# An antibody Fv against a RelE/ParE family toxin

An arginine, the first of three in a row on one target loop, sat at the heart of this site, with an aromatic helix face nearby. The target was a type II toxin-antitoxin system RelE/ParE family toxin from Micrococcales. All structures and binding effects described here were computed, not measured.

Target: MSALSWREHPAAREEYLDALAWYDDQEAGLGDRLGDDLDNGVDFIREWPDSAPLYRGRQRIPRLRRKGTDVFPYGIIYFVRDDEVIVVAYAHERRRPGYWRKRLKDL

Starting Fv: VH: EVQLVESGGGLVQPGGSLRLSCAASGFDVDDYLIHWVRQAPGKGLEWVAYIRQDIDVTYYADSVKGRFTISADTSKNTAYLQMNSLRAEDTAVYYCAREASEERGYDARFDYWGQGTLVTVSS VL: DIQMTQSPSSLSASVGDRVTITCRASQSIGNLLAWYQQKPGKAPKLLIYSASTLQSGVPSRFSGSRSGTDFTLTISSLQPEDFATYYCQQSDVYRSITFGQGTKVEIK

A model of the two together, with the target as the first chain:
């Protein structure tokens, strides 16, 4: 089995759920479709943790990567430590750069 | 004071190339999405491309994919549009625009625009 | 891609008239719609975003509304400075960005 175990920061889980709710409020069913896109992204990361591009912003430690979603304007910010995928954020592309930076202190 | 100033427009033959510049002041190009929007003479607005520098995200309209490349140079606080394989239908005033930043980031809206630069593609 | 159908293409009205311009999206875009005003020889100016939120500095005679995929810009009492072309712009729940074809408002 090649898929790594994974976990996510509690604030990432919270924003995941908030985003699904927001999309459902725009049109019923969009939240489920966003959830599928994000979940597929996490599944890809777990199988291919080194294939996504390195995050190119100012945050360099830990070595962060970003996996863009296929359909929705999101990116999954993560790093790998001790063969575990750690998801820092489910970041909307239009959200302020680096807003998740404080979460790194808890991880 | 936020300003965007386009430059680099001019007359070019079909199949030629041109590079447009969008010089920003009053904000850092790293902190916003920068867009190019064009308007053919007597026609409406057409979105062309955007860049978000910190995550290396670019997105293009179908009409320009493979021919145009958007980029930015943080040290010059400037965005660029490299236009290759130009066609007559690319003739337009090209605007750069800044997308307003949002707490949750759901809608694109362009709060500041440059004055535009004219590109004419003619044999 | 999502298409925005804007109507009418042009209209003439008198100072003081109530003016209504509509955009229809080809599929659901939620509230992700902005309205712009463009005067001849000038760049567009943002009026409304998120379907109904008034941009700072824009007069209160401008308002926006949504019903499903139909969006409306209303000018409650047309002023001489409102002569312009108006565009809607979507930024759908995915990634695409599209403008309507524009509505030219002429003042008699």
């Amino acid at each position: 089995m090649s898929a790594l175990s994974w976990r996510e920061h509690p604030a990432a889980r919270e924003e995941y759920l908030d985003a699904l709710a927001w999309y459902d409020d725009q049109e019923a069913g969009l939240g489920d479709r966003l959830g599928d896109d994000l979940d597929n992204g996490v599944d890809f990361i777990r199988e291919w943790p080194d294939s996504a591009p390195l995050y190119r912003g100012r945050q360099r430690i830990p070595r962060l990567r970003r996996k863009g979603t296929d359909v929705f304007p999101y990116g999954i910010i993560y790093f790998v430590r001790d063969d575990e995928v750690i998801v820092v954020a489910y970041a909307h592309e239009r959200r302020r750069p680096g807003y998740w930076r404080k979460r790194l202190k808890d991880l | 004071e936020v300003q965007l100033v386009e430059s680099g427009g001019g007359l070019v033959q079909p199949g030629g190339s041109l590079r447009l510049s969008c010089a920003a002041s009053g904000f850092d190009v790293d902190d916003y999405l920068i867009h190019w929007v064009r308007q053919a003479p007597g026609k409406g607005l057409e979105w062309v491309a955007y860049i978000r520098q910190d995550i290396d995200v670019t997105y293009y309209a179908d009409s320009v994919k493979g021919r145009f490349t958007i980029s930015a140079d943080t040290s010059k606080n400037t965005a660029y549009l490299q236009m290759n394989s130009l066609r007559a239908e690319d003739t337009a005033v090209y605007y750069c625009a800044r997308e307003a930043s949002e707490e949750r980031g759901y809608d694109a809206r362009f709060d500041y625009w440059g004055q535009g630069t004219l590109v004419t593609v003619s044999s | 891609d999502i298409q925005m159908t804007q109507s009418p293409s042009s209209l003439s009205a008198s100072v003081g008239d109530r003016v209504t311009i509509t955009c229809r999206a080809s599929q659901s875009i939620g509230n992700l719609l902005a309205w712009y005003q463009q005067k001849p020889g000038k760049a567009p100016k943002l009026l409304i975003y998120s379907a109904s939120t008034l941009q700072s500095g824009v007069p209160s005679r401008f308002s926006g509304s949504r019903s499903g995929t139909d969006f409306t810009l209303t000018i409650s009492s047309l002023q001489p400075e409102d002569f312009a072309t108006y565009y809607c712009q979507q930024s759908d729940v995915y990634r695409s960005i599209t403008f309507g074809q524009g509505t030219k408002v002429e003042i008699k």

Numbering runs sequentially along each chain, without an antibody numbering scheme. That arginine, target R94, began against heavy-chain L33, E99 and A108. Each step was compared with the baseline, the best design up to that point.

## The basic loops and their rim

Step 1 combined heavy-chain D56→I with light-chain N31→D and was predicted to be highly detrimental to binding. D56 had formed a salt bridge with target R56, and N31 had grazed target Q26. The variant could not be placed reliably on the target, so neither mutation could be singled out.

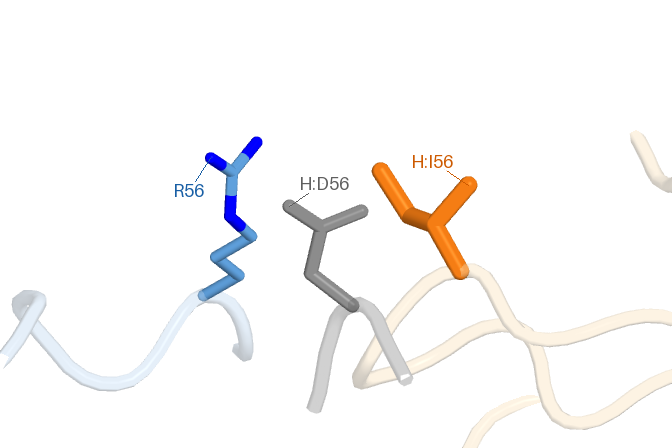
Heavy-chain D56→I near target R56, with the old side chain gray, the new one orange and target residues blue. Each close-up shows one of several predicted models, with close polar atoms joined by dashes; only those that persist from model to model count as bonds in the text.

In step 2, heavy-chain S101→H yielded a binder predicted to grip more firmly. The CDR-H3 serine had only brushed target R94 and R96, whereas histidine lay against R96 and hydrogen-bonded to it. Its longer reach and polar ring probably outweighed the contacts lost from heavy-chain Y50 and D56. H101 entered the baseline.

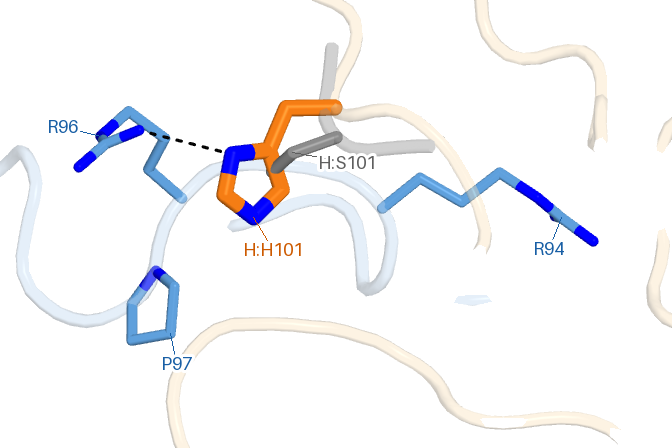
Heavy-chain S101→H with target R94, R96 and P97.

Incorporating heavy-chain E99→D and light-chain S28→Y in step 3 reduced predicted affinity. Aspartate, one carbon shorter, lost the salt bridge to target R94, a plausible cost. Y28 settled against target Q26 and new salt bridges reached target R58, but the baseline stood.

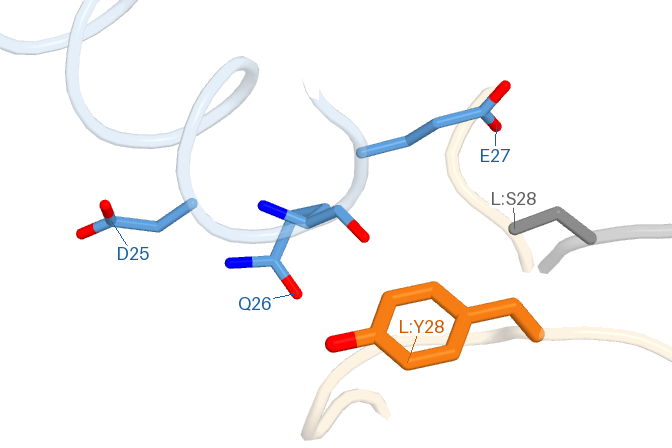
Light-chain S28→Y with target D25, Q26 and E27.

In step 4, heavy-chain E103→P with light-chain S91→Q left the modelled hold tighter. Both original residues had been marginal contacts. P103 made a backbone hydrogen bond to target R95, and Q91 reached target R94 with a hydrogen bond. Proline may have steadied CDR-H3, though the credit could not be divided. Both mutations were kept.

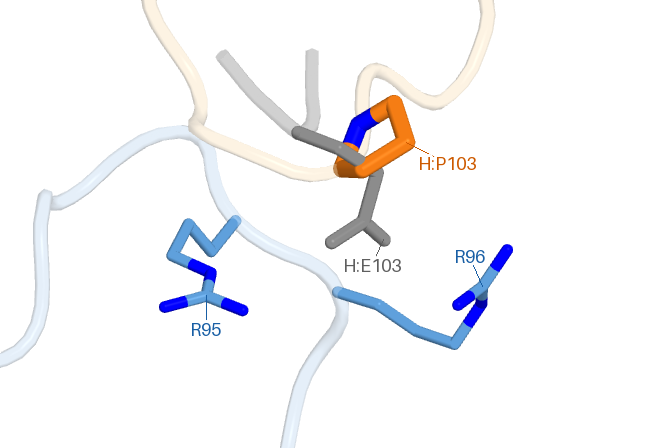
Heavy-chain E103→P with target R95 and R96.

## The V71–F72 patch and the arginine loop

For predicted binding, light-chain Y94→F in step 5 was neutral. Tyrosine had rested on target V71 and F72, and phenylalanine retained the F72 contact. The hydroxyl thus appeared dispensable, but the baseline kept tyrosine.

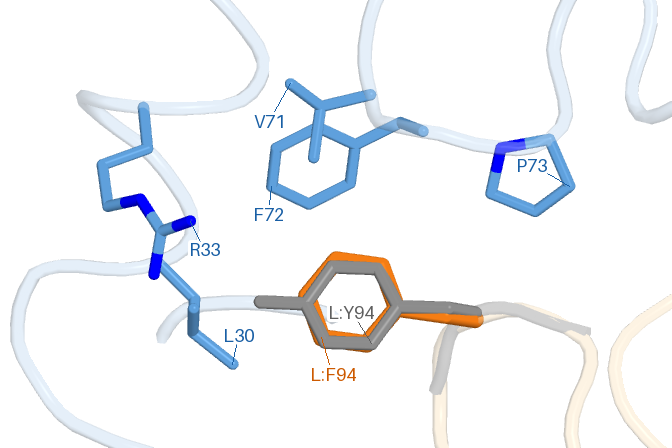
Light-chain Y94→F with target L30, R33, V71, F72 and P73.

Step 6, heavy-chain R52→M, gave a binder expected to grip far less firmly. The CDR-H2 arginine had hydrogen-bonded to the backbone of target E93 and R95 while lying against P97. Methionine has no side-chain donors, and no dependable binding arrangement emerged. R52 probably anchored this loop, and it stayed.

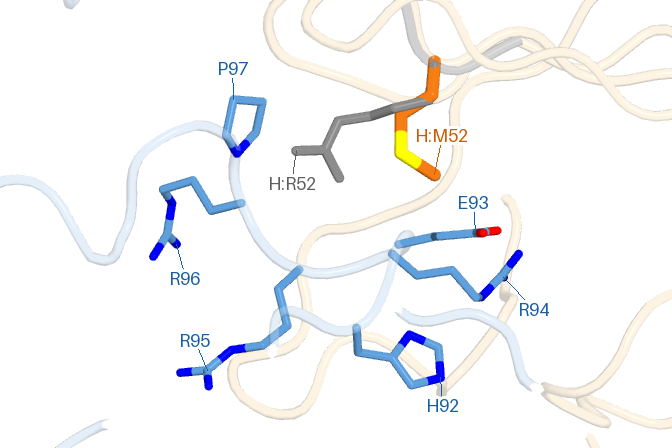
Heavy-chain R52→M laid onto the earlier pose, with target H92 through P97.

Introducing heavy-chain H101→D and R104→S in step 7 lowered computed affinity. D101 still touched target R96 but lost the hydrogen bond, with no salt bridge in return. Position 104 was peripheral before and after. Opposite charge alone seemed a poor substitute for the histidine's fit, although the mutations were not separated. Neither was kept.

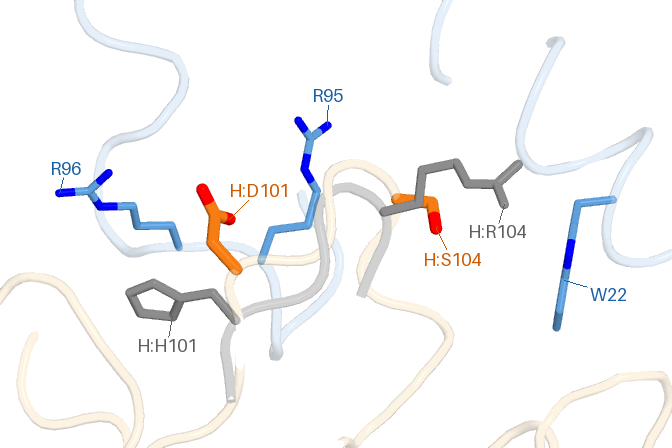
Heavy-chain R104→S and H101→D with target W22, R95 and R96.

In step 8, heavy-chain D54→H with light-chain Y94→V loosened the predicted hold. H54 kept the aspartate's contact with target P97 and added hydrogen bonds to target Y55 and R56. V94, however, lost F72 and only skimmed V71 and P73 on the target. Losing the ring may have outweighed the gains, and the pair was dropped.

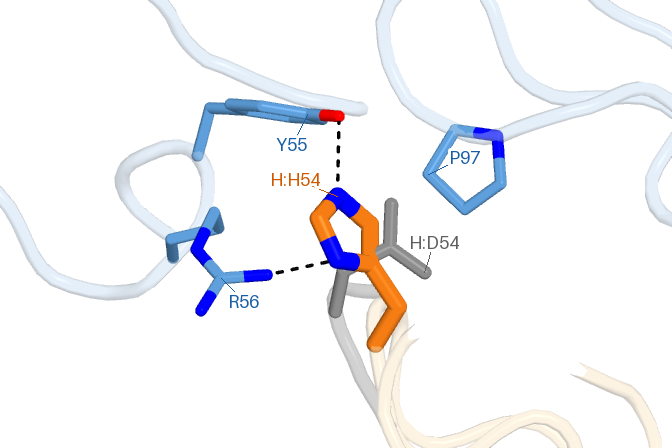
Heavy-chain D54→H with target Y55, R56 and P97.

## The W22–Y23 helix face

Light-chain V93→F in step 9 was neutral for modelled binding. Phenylalanine kept the contacts with target W22, Y23 and Q26 and added L30, but lost the backbone hydrogen bond to Y23. The changes may have cancelled out, and valine stayed.

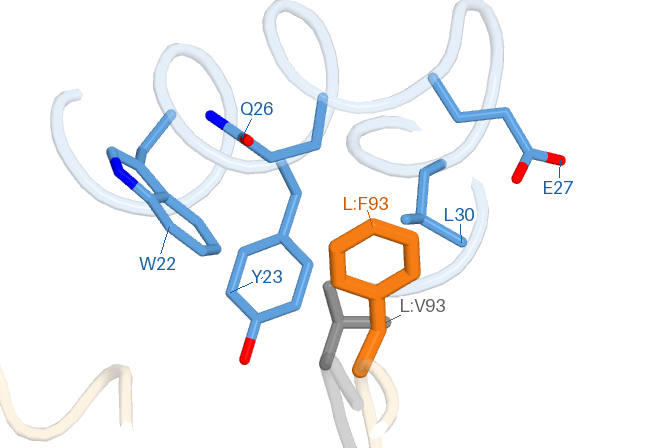
Light-chain V93→F with target W22, Y23, Q26, E27 and L30.

Step 10 paired heavy-chain Y106→N with light-chain V93→G, yielding a far weaker predicted grip. Y106 had lain against target W22, Y23 and H92 and hydrogen-bonded to Y74; asparagine retained only H92. G93 left the helix for a backbone hydrogen bond to target R94, and light-chain L32 lost target W22 too. Stripping so much nonpolar cover from the helix probably explained the fall, and both mutations were discarded.

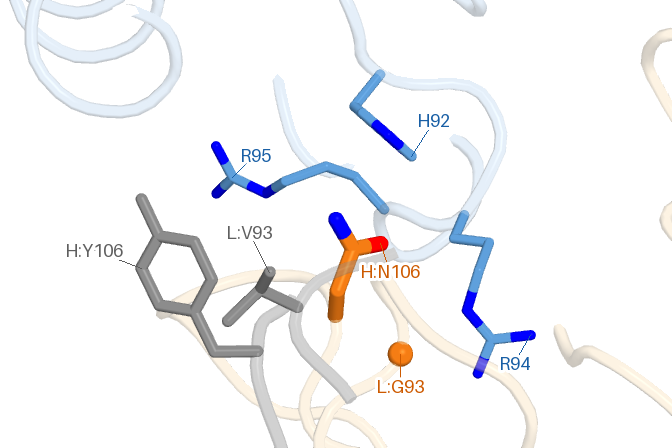
Heavy-chain Y106→N and light-chain V93→G, the old binder laid onto the new pose, with target H92, R94 and R95.

Incorporating heavy-chain G105→K and light-chain V93→Y in step 11 reduced expected affinity. Glycine had sat lightly against target H92, R94 and R95, while lysine found no lasting partner. Y93 gained target L30 but lost W22 and the hydrogen bond to Y23. Since phenylalanine had been tolerated there, suspicion fell on the positive lysine near the target's arginines, without proof. The baseline stood.

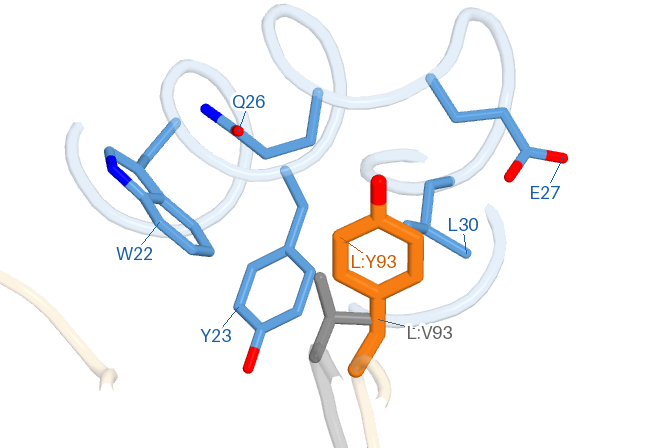
Light-chain V93→Y with target W22, Y23, Q26, E27 and L30.

In step 12, heavy-chain Y50→D with Y106→V left the computed hold looser. Position 50 touched the target only lightly in either form. V106 kept target W22 but lost Y23, H92 and Y74, suggesting that a small hydrophobe could not span what tyrosine had. Heavy-chain Y59 gained target E93 as I55 and V57 lost it. Neither mutation was retained.

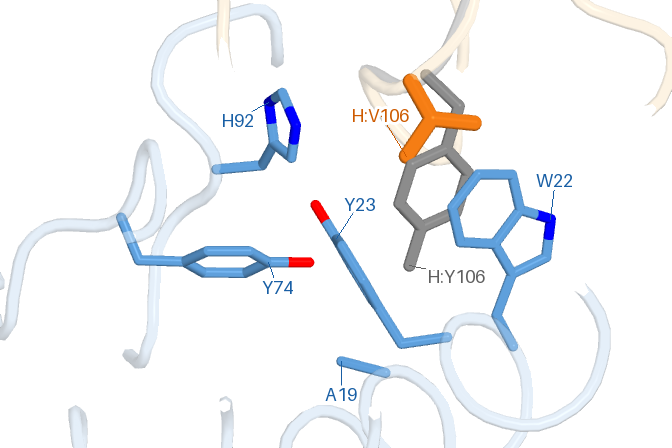
Heavy-chain Y106→V with target A19, W22, Y23, Y74 and H92.

## Around R56 and F72

For predicted binding, heavy-chain D56→G in step 13 was neutral. In the current baseline, aspartate formed a salt bridge with target R56, which glycine merely grazed. That bridge appeared expendable, so its loss alone was unlikely to explain step 1. The baseline was unchanged.

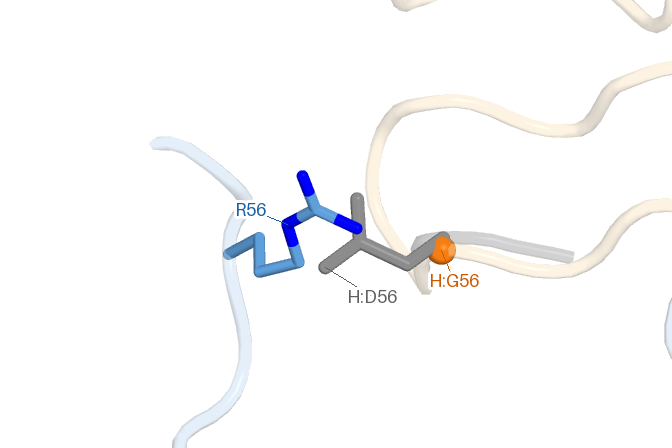
Heavy-chain D56→G with target R56.

Step 14, heavy-chain D56→S with E102→D, yielded a binder modelled to grip more firmly. S56 made no persistent contact, but heavy-chain D31 and D54 both took up salt bridges with target R56. Position 102 stayed at the fringe of target R94 and R95. The new charge pairing may have helped, though neither mutation was tested alone. Both joined the baseline.

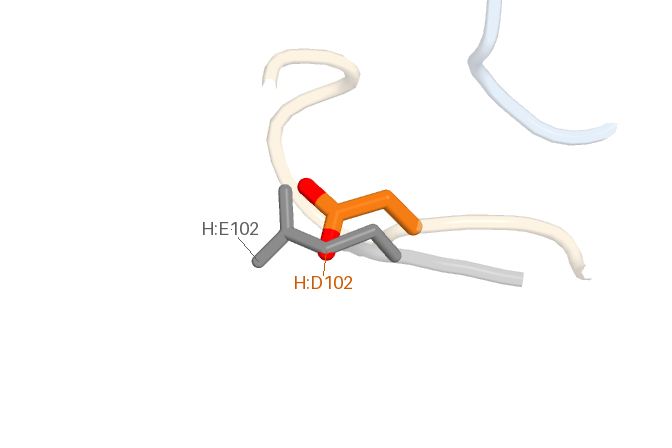
Heavy-chain E102→D, with no target residue close enough to be drawn.

Incorporating heavy-chain I55→M and light-chain Y94→W in step 15 sharply reduced predicted affinity. Methionine matched isoleucine's contacts with target R66 and E93. Tryptophan kept target V71 and F72 and added L30 and R33, while neighbouring light-chain R95 lost its hydrogen bond to the target F72 backbone. The larger ring may have disturbed CDR-L3, but the contacts did not explain so large a drop. The pair was rejected.

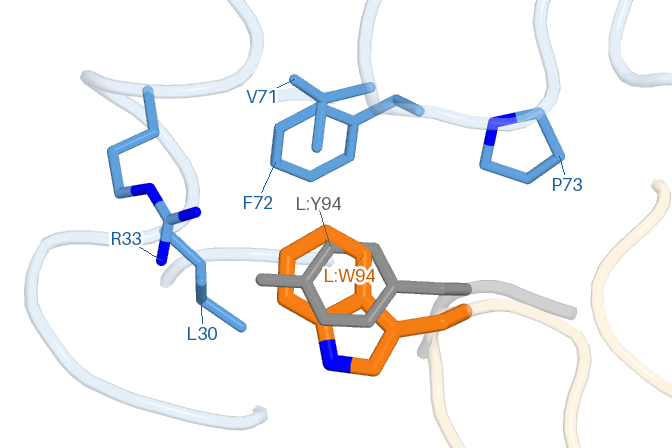
Light-chain Y94→W with target L30, R33, V71, F72 and P73.

## Along R95 and R96

In step 16, heavy-chain P103→L left the expected hold as it was. Leucine made the same backbone hydrogen bond to target R95, suggesting that proline's rigid ring was not required. The baseline kept P103.

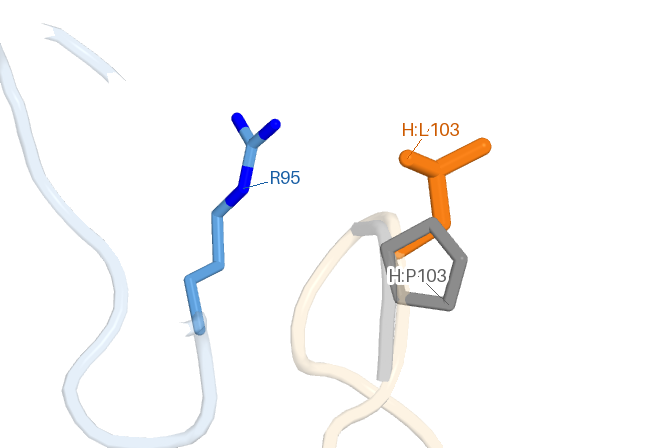
Heavy-chain P103→L with target R95.

Heavy-chain H101→G in step 17 was detrimental to predicted binding. Histidine had lain against target R96 and P97, whereas glycine only brushed R94 and R96. The salt bridge from heavy-chain D54 to target R56 also disappeared. As with serine, too little side chain probably remained to engage the loop, so H101 stayed.

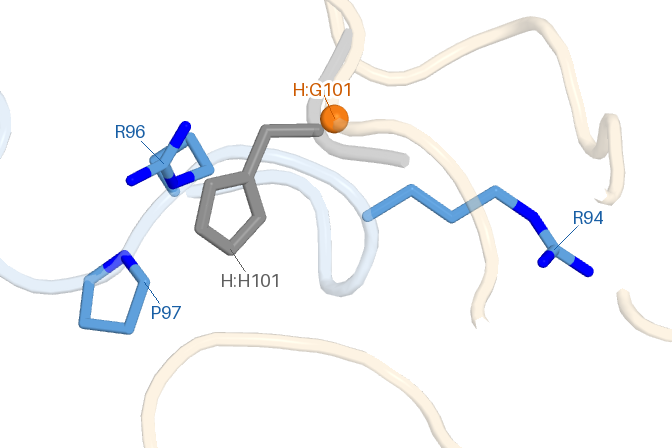
Heavy-chain H101→G with target R94, R96 and P97.

## The resulting interface

The best design came from step 14 and carried heavy-chain D56→S, S101→H, E102→D and E103→P with light-chain S91→Q. It was predicted to bind far better than the starting Fv, with a confidently modelled interface.

Best design: VH: EVQLVESGGGLVQPGGSLRLSCAASGFDVDDYLIHWVRQAPGKGLEWVAYIRQDISVTYYADSVKGRFTISADTSKNTAYLQMNSLRAEDTAVYYCAREAHDPRGYDARFDYWGQGTLVTVSS VL: DIQMTQSPSSLSASVGDRVTITCRASQSIGNLLAWYQQKPGKAPKLLIYSASTLQSGVPSRFSGSRSGTDFTLTISSLQPEDFATYYCQQQDVYRSITFGQGTKVEIK

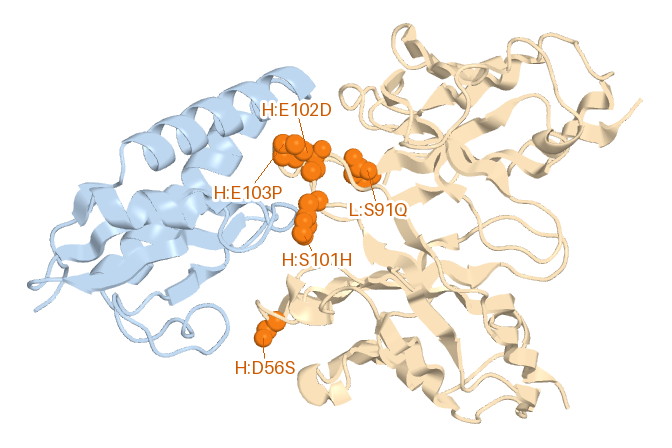
The final complex, with the target pale blue, the binder pale orange and side chains that differ from the start as orange spheres.

## What the target wanted

On the target's E93–P97 loop, the predictions favored arginine at heavy-chain 52 to bond with the backbone and histidine at heavy-chain 101 to lie against R96 and P97. Single mutations supported both. Paired mutations suggested keeping a full-length glutamate at heavy-chain 99 for target R94, and glycine at heavy-chain 105. Heavy-chain 103 worked through its backbone and accepted proline or leucine. Target R56 was served by heavy-chain D31 and D54, leaving heavy-chain 56 free to be small and uncharged.

On the helix face, the predictions favored tyrosine at heavy-chain 106 and a hydrophobe, valine or phenylalanine, at light-chain 93. Target V71 and F72 suited tyrosine or phenylalanine at light-chain 94, beside light-chain R95, which bonded to their backbone and paired with target E93.

The changes to avoid were losing heavy-chain R52 or H101 and, less certainly, uncovering the helix, placing lysine at heavy-chain 105, or putting valine or tryptophan at light-chain 94. Extra contacts alone did not reliably improve predicted binding.